# Reshaping a nanobody against a DUF488 family protein

A lone tryptophan stands out among the aliphatic and charged side chains of a mostly helical site on the target, a DUF488 family protein from the Terrabacteria group.

Target sequence: MPNRPFVPSARRKRAYRGTRARIADNIRLKRIYDPPSEDDGYRVLSTRYWPRGVPKSAVDDYTTKTAPSRALLREFKHEGLAWEDYVPLYLDEMQSEEAKSAIKRLAERAKSGSMTLMCICEDARRCHRSLLKNLIIEAAR

Starting nanobody: EVQLVESGGGLVQAGESLRLSCAASGSTSRIIYMGWYRQPPGKQREGVAAIVSLPNTLYAESVKGRFAISKANAKNTVYLQMNSLRPEDTAVYYCKVFQGGDSYWGQGTQVTVSS

The two are predicted to dock like this:
């Protein structure tokens, strides 16, 4: 709004009250193997291991610091750990300073545009991607 | 820091119900995870039920259909409704919360179910 005094424009708290909802709309979840889209924005791969057949050019950012540990991934994928037990364990791992630093970095990126969080898992609802999205949204506040 | 206060435990007969409460205070951060755990006598702590942001409720198989977790809006309080209680539900019940990048635990409330 050009020429407005800084006081009568939309209240700063009202703009920030909508910021969290807007950031949530900016963060998408995809599989790394899904076709790229211009709507993807900043493409972030968060996996313990680099997935087979994926060129480096497929992503803008790769980090293991927000992926589950090797042990936790093995328990969940191969040893029958239930999703309801996995969730709090993954969140506990995200308490590390390395994970917190990575989440803050991703939160700053999410404030400036669209972002897509990627993993190899088919069901995003039962994947660390869905939890990581929440962590990023909260860190962006 | 976040402080968690559990309440609602007690002694009941098998088949009866209890409602546990966990109130979180000391922070304005939104809670990503709020869950209940229990530690039966002589056993390890185990998960019971949880609410996760982008709302999903999660239940251990042993309590599905008998327990219900819910959250009071604006109070940062989660409830565990425990119906059809059995002696094996006897445990200290703990609340766990993840918010602001960290996990917090309550001090526990005892639930005892006599046969």

All structures and outcomes here were computed, and none was confirmed by experiment. Numbering is sequential along each chain and follows no antibody scheme. Mutations always belong to the binder.

## 1. L54D and G101F

In the starting design, L54 in CDR2 rested on target N134, while G101 in CDR3 grazed target M94, Q95 and K100. The mutant's predicted binding was judged better, and it became the running best.

D54 made no lasting contact, but F101 settled against target K100, I103, K104 and A139. The ring probably helped by covering nonpolar surface that glycine could not reach, although neither mutation was tested alone.

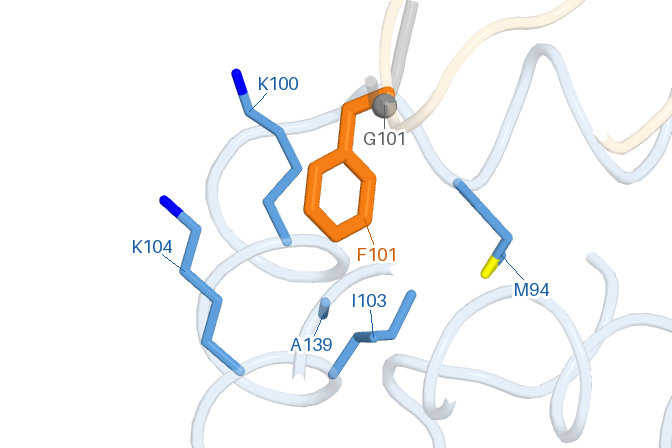
G101F near target K100, I103 and A139, with the old side chain gray, the new one orange and target residues blue. In every panel, a dashed line is a polar contact in that particular model; a bond that most other predictions lack is treated as absent in the text.

## 2. Y33L, S53Q and F101Y

Binder Y33 lay on target V87, P88 and L91, S53 hydrogen-bonded to target N134, and F101 covered the patch around target I103. By the model's reckoning, this mutant bound far more weakly than the running best. It could not be placed reliably, so the cause remained unclear.

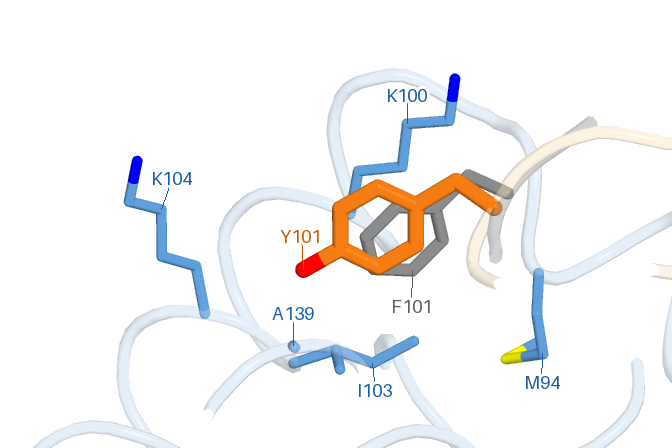
F101Y beside target K100, I103 and A139.

## 3. R30H, S53T and F101Y

Binder R30 leaned on target E138, while S53 and F101 had the contacts just described. With these mutations, the nanobody was expected to bind worse.

H30 gained a hydrogen bond to target E138, but T53 touched target N134 without bonding, and Y101 gave up target K104 and A139. Tyrosine's hydroxyl may suit that patch poorly.

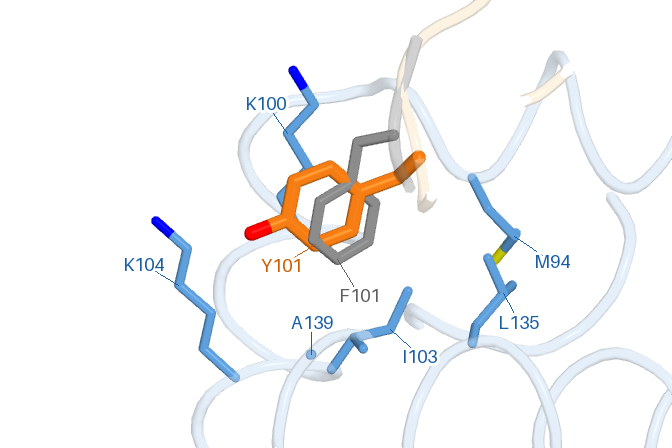
F101Y among target K100, I103, K104 and A139.

## 4. I32D, N56I, F98Y and G100L

Binder I32 touched target L91, L135 and E138, and N56 hydrogen-bonded to target R125. Binder F98 lay against target P88, L91 and D92, and G100 skimmed target L135. Against the running best, computed binding was worse.

Y98 added hydrogen bonds and L100 added packing, but I56 lost the bond to target R125, and D32 put a negative charge near target E138. Repulsion and lost contacts plausibly outweighed the gains.

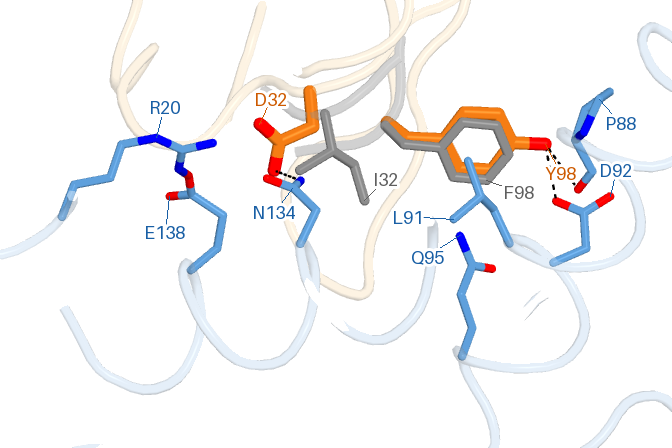
F98Y and I32D with target P88, L91, D92, N134 and E138.

## 5. S29G, P55Y, F98L and G100M

Binder S29 and P55 had no stable partners, F98 sat on the helix carrying target L91, and G100 brushed target L135. The model rated this mutant a far weaker binder. It found no dependable arrangement of the complex from which to read a cause.

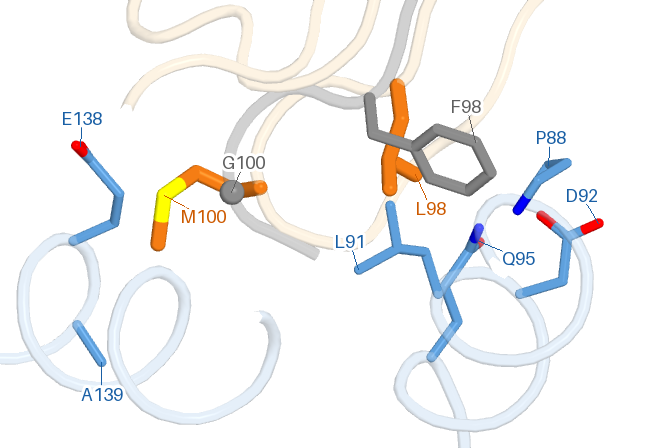
F98L and G100M near target L91, D92, E138 and A139.

## 6. R30N, N56W, Y59K and D102T

Binder R30 and N56 met target E138 and R125 respectively, while Y59 and D102 only grazed target E84 and Q95. Making these mutations was predicted to weaken binding greatly. The binding geometry was too uncertain to show why.

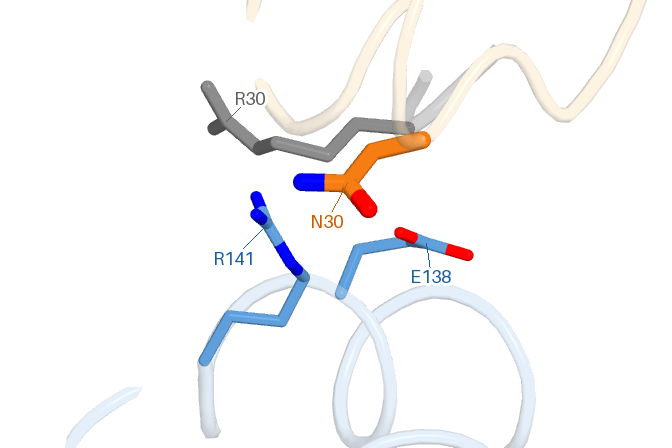
R30N beside target E138 and R141.

## 7. R30I, N56Q and S103T

Binder R30 rested on target E138, while N56 and S103 hydrogen-bonded to target R125 and Q95. Modelled binding was judged better, and all three mutations were carried forward.

I30 nestled against target R20, I137, E138 and R141, with a backbone hydrogen bond to E138. Q56 bonded to the target's tryptophan, W83, and the backbone of R125, while T103 kept its bond to target Q95. Binder S29 also gained a bond to target E138. Removing a positive charge near two arginines and lengthening the amide at 56 may both have helped.

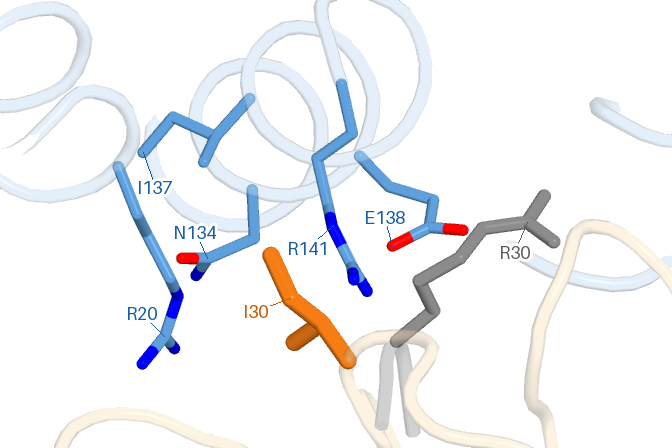
R30I among target R20, I137, E138 and R141.

## 8. S29E and Y33F

Binder S29 hydrogen-bonded to target E138, and Y33 covered target V87, P88 and L91. In the model's estimate, the mutant was a weaker binder than the running best.

F33 kept the same partners, whereas E29 brought like charge close to target E138, and binder T28 and I30 lost their backbone bonds. Repulsion seems the likelier cause, though the missing hydroxyl could also matter.

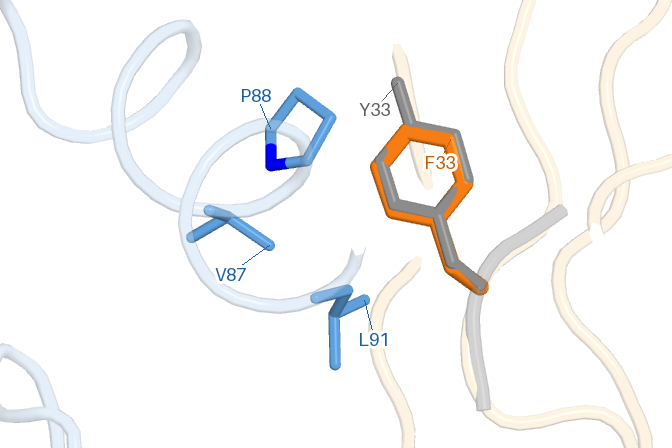
Y33F against target V87, P88 and L91.

## 9. S29I, Q56P, K96G and F101I

Binder S29 bonded to target E138, and Q56 to target W83 and R125. Binder K96 formed a salt bridge with target D92, and F101 now spanned target K100, I103, L135, E138 and A139. So mutated, the nanobody was expected to bind far worse. No convincing complex emerged, perhaps because so many anchors changed together.

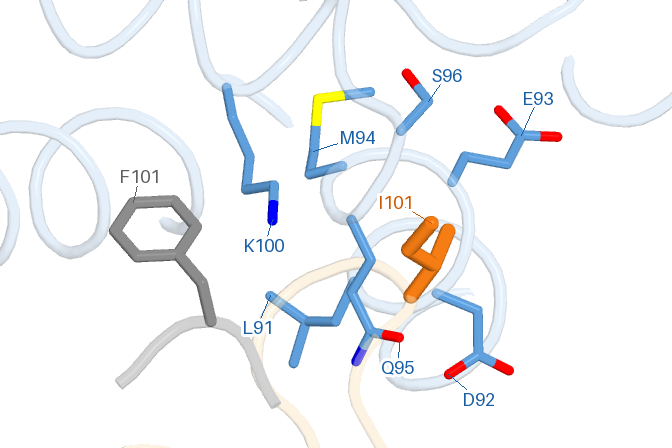
F101I, with the mutant laid onto the earlier design's pose, near target M94, Q95 and K100.

## 10. V52L, Y59E and Q99A

Binder V52 touched target V87, Y59 skimmed target E84, and Q99 had no regular partner. Predicted binding was judged about equivalent, and the running best stayed.

L52 only brushed target V87 and L131, E59 and A99 remained peripheral, and binder K96 lost its salt bridge. The contacts did not explain why these losses cost so little.

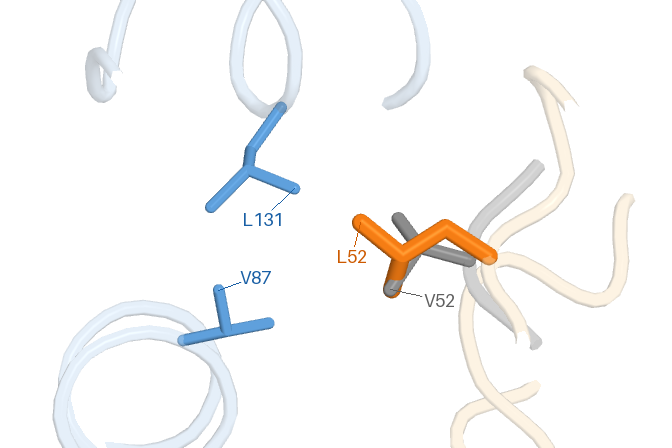
V52L beside target V87 and L131.

## 11. T28D, I30Q, Y59E and D102K

Binder T28 hydrogen-bonded to target R141, and I30 lay among target R20, I137, E138 and R141. Binder Y59 and D102 hardly reached target E84 and Q95. The model reckoned this mutant a stronger binder, and it became the running best.

Q30 hydrogen-bonded to target R20 and kept the backbone bond to E138, while binder T103 gained a backbone bond to target Q95. D28 lost steady contact, and E59 and K102 stayed marginal. The new bonds may account for the gain, but no mutation was isolated.

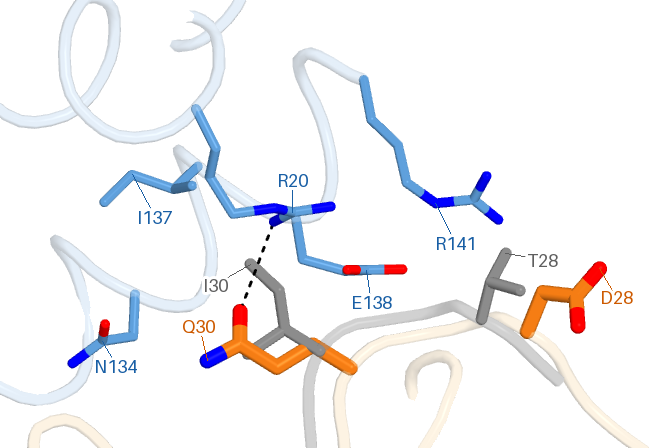
I30Q and T28D near target R20, E138 and R141.

## 12. Y33N, F98W and F101Y

Binder Y33 and F98 shared target L91, with F98 also meeting target Q95 and L135, while F101 covered the patch around target I103. Replacing all three was predicted to make binding far worse. No trustworthy placement was found, possibly because the aromatic packing had been disrupted.

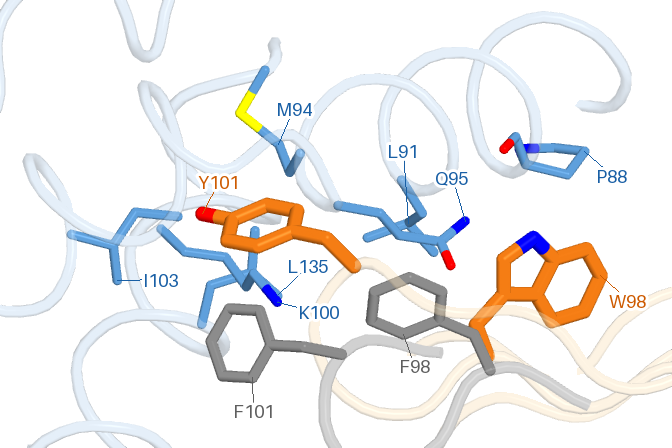
F101Y and F98W, with the mutant superimposed on the earlier design's pose, near target L91, I103 and L135.

## 13. I32N and T103A

Binder I32 rested on target L91 and N134, and T103 hydrogen-bonded to target D92 and Q95. Computed binding was judged far worse than that of the running best.

The complex was poorly defined. Asparagine is more polar than isoleucine and alanine lacks threonine's hydroxyl, so either mutation could have removed useful interactions.

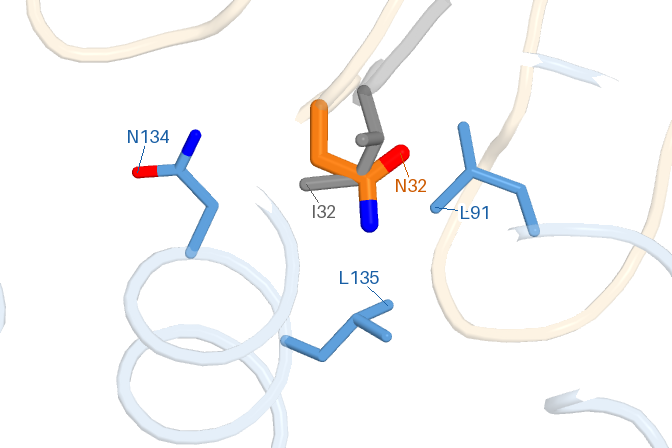
I32N beside target L91, N134 and L135.

## 14. Q30R, I32D, E59F and F101L

Binder Q30 bonded to target R20 and E138, I32 touched target L91 and N134, E59 grazed target E84, and F101 occupied its patch. By the model's account, this mutant was far weaker.

R30 faced like charge at target R20, as did D32 at target E138, despite its salt bridge to R20. L101 retained only target K100, and F59 stayed marginal. Repulsion and reduced packing probably both contributed.

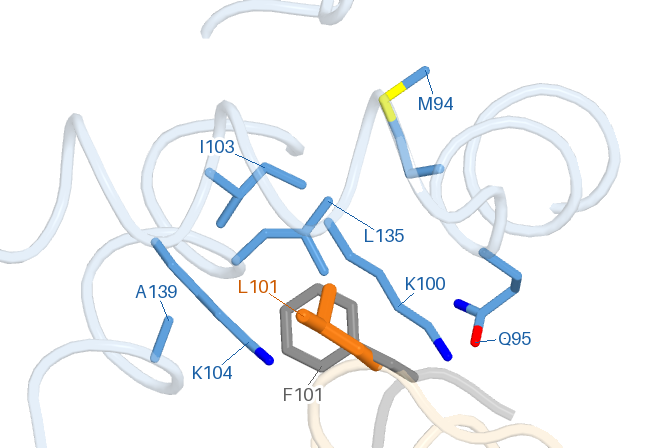
F101L with target K100, I103, L135 and A139.

## 15. S29Y, L58Y, F98V and F101V

Binder S29 bonded to target E138, L58 lay on target E84 and V87, and both phenylalanines met target L135. With these mutations, much poorer binding was expected. The model settled on no reliable orientation, but valines may be too short to replace the rings.

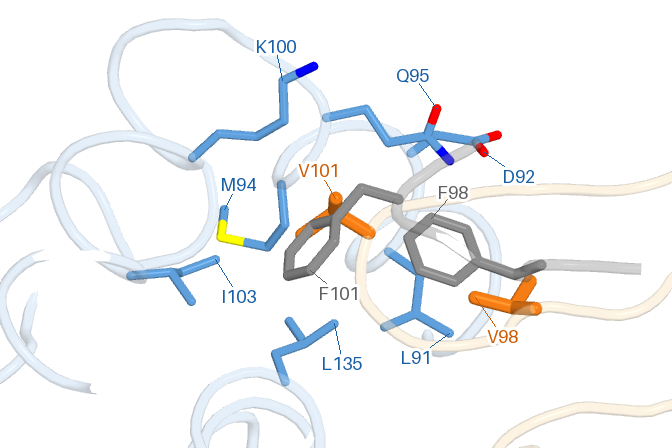
F101V and F98V near target L91, I103 and L135.

## 16. Y33F, P55G, F98Y and K102Y

Binder Y33 and F98 both touched target L91, P55 had no stable contact, and K102 skimmed target Q95. Set against the running best, predicted binding was far worse.

F33 and Y98 kept their packing, and Y98 bonded to the backbone of target L91. However, binder F101 lost target L135 and E138, and Q56 lost its bond to target R125. The loops may have shifted, though the contacts only partly explained so large a drop.

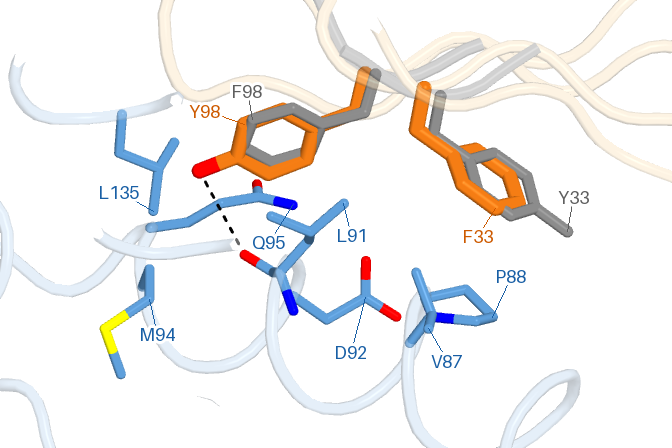
F98Y and Y33F with target V87, P88, L91 and Q95.

## 17. Q30I, Y33L and F98Y

Binder Q30 bonded to target R20 and E138, Y33 covered target V87, P88 and L91, and F98 met target L91, Q95 and L135. The model considered this mutant weaker than the running best.

I30 traded the bond to target R20 for packing, L33 lost target V87, Y98 lost target L135, and binder K96's salt bridge disappeared. Since I30 had featured in an improved design, the other two mutations seem likelier causes.

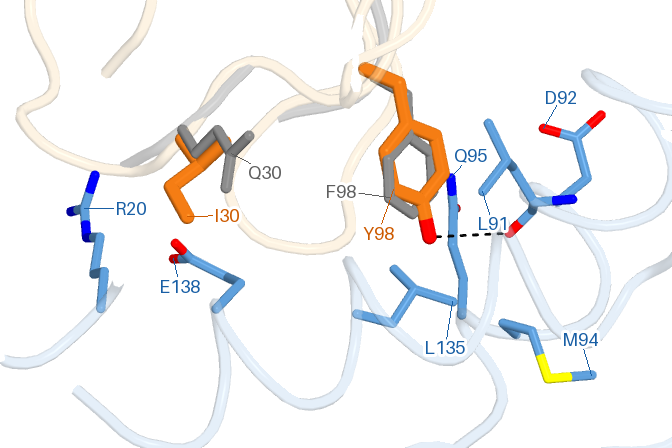
F98Y and Q30I near target R20, L91, L135 and E138.

## What this target wants from a binder

The best design was mutant 11, which also inherited mutations from mutants 1 and 7. It differed from the start by T28D, R30Q, L54D, N56Q, Y59E, G101F, D102K and S103T, and had far better predicted binding and a confidently modelled interface.

Final sequence: EVQLVESGGGLVQAGESLRLSCAASGSDSQIIYMGWYRQPPGKQREGVAAIVSDPQTLEAESVKGRFAISKANAKNTVYLQMNSLRPEDTAVYYCKVFQGFKTYWGQGTQVTVSS

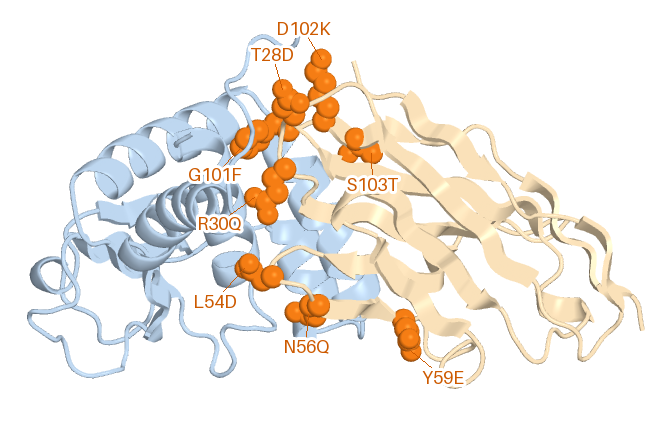
The whole final complex, with the target pale blue, the binder pale orange and side chains that differ from the start as orange spheres.

The predictions favored a nonpolar core: binder I32, Y33, V52, L58 and F98 along the target helix bearing V87, P88 and L91, and binder F101 against target I103, L135 and A139.

Around that core they favored polar partners. Binder S29 and Q30 hydrogen-bonded to target E138, Q30 also to target R20, S53 and D54 to target N134, and Q56 to target W83 and R125. Binder T103 bonded to target D92 and Q95, and K96 paired with target D92.

Because mutations came in groups, the warnings are tentative. The predictions argued against acidic residues at binder 29 or 32, near target E138, and arginine at 30, near target R20. They also favored keeping the binder's aromatic rings, since every mutant that replaced Y33, F98 or F101, even with another aromatic residue, was computed to bind worse.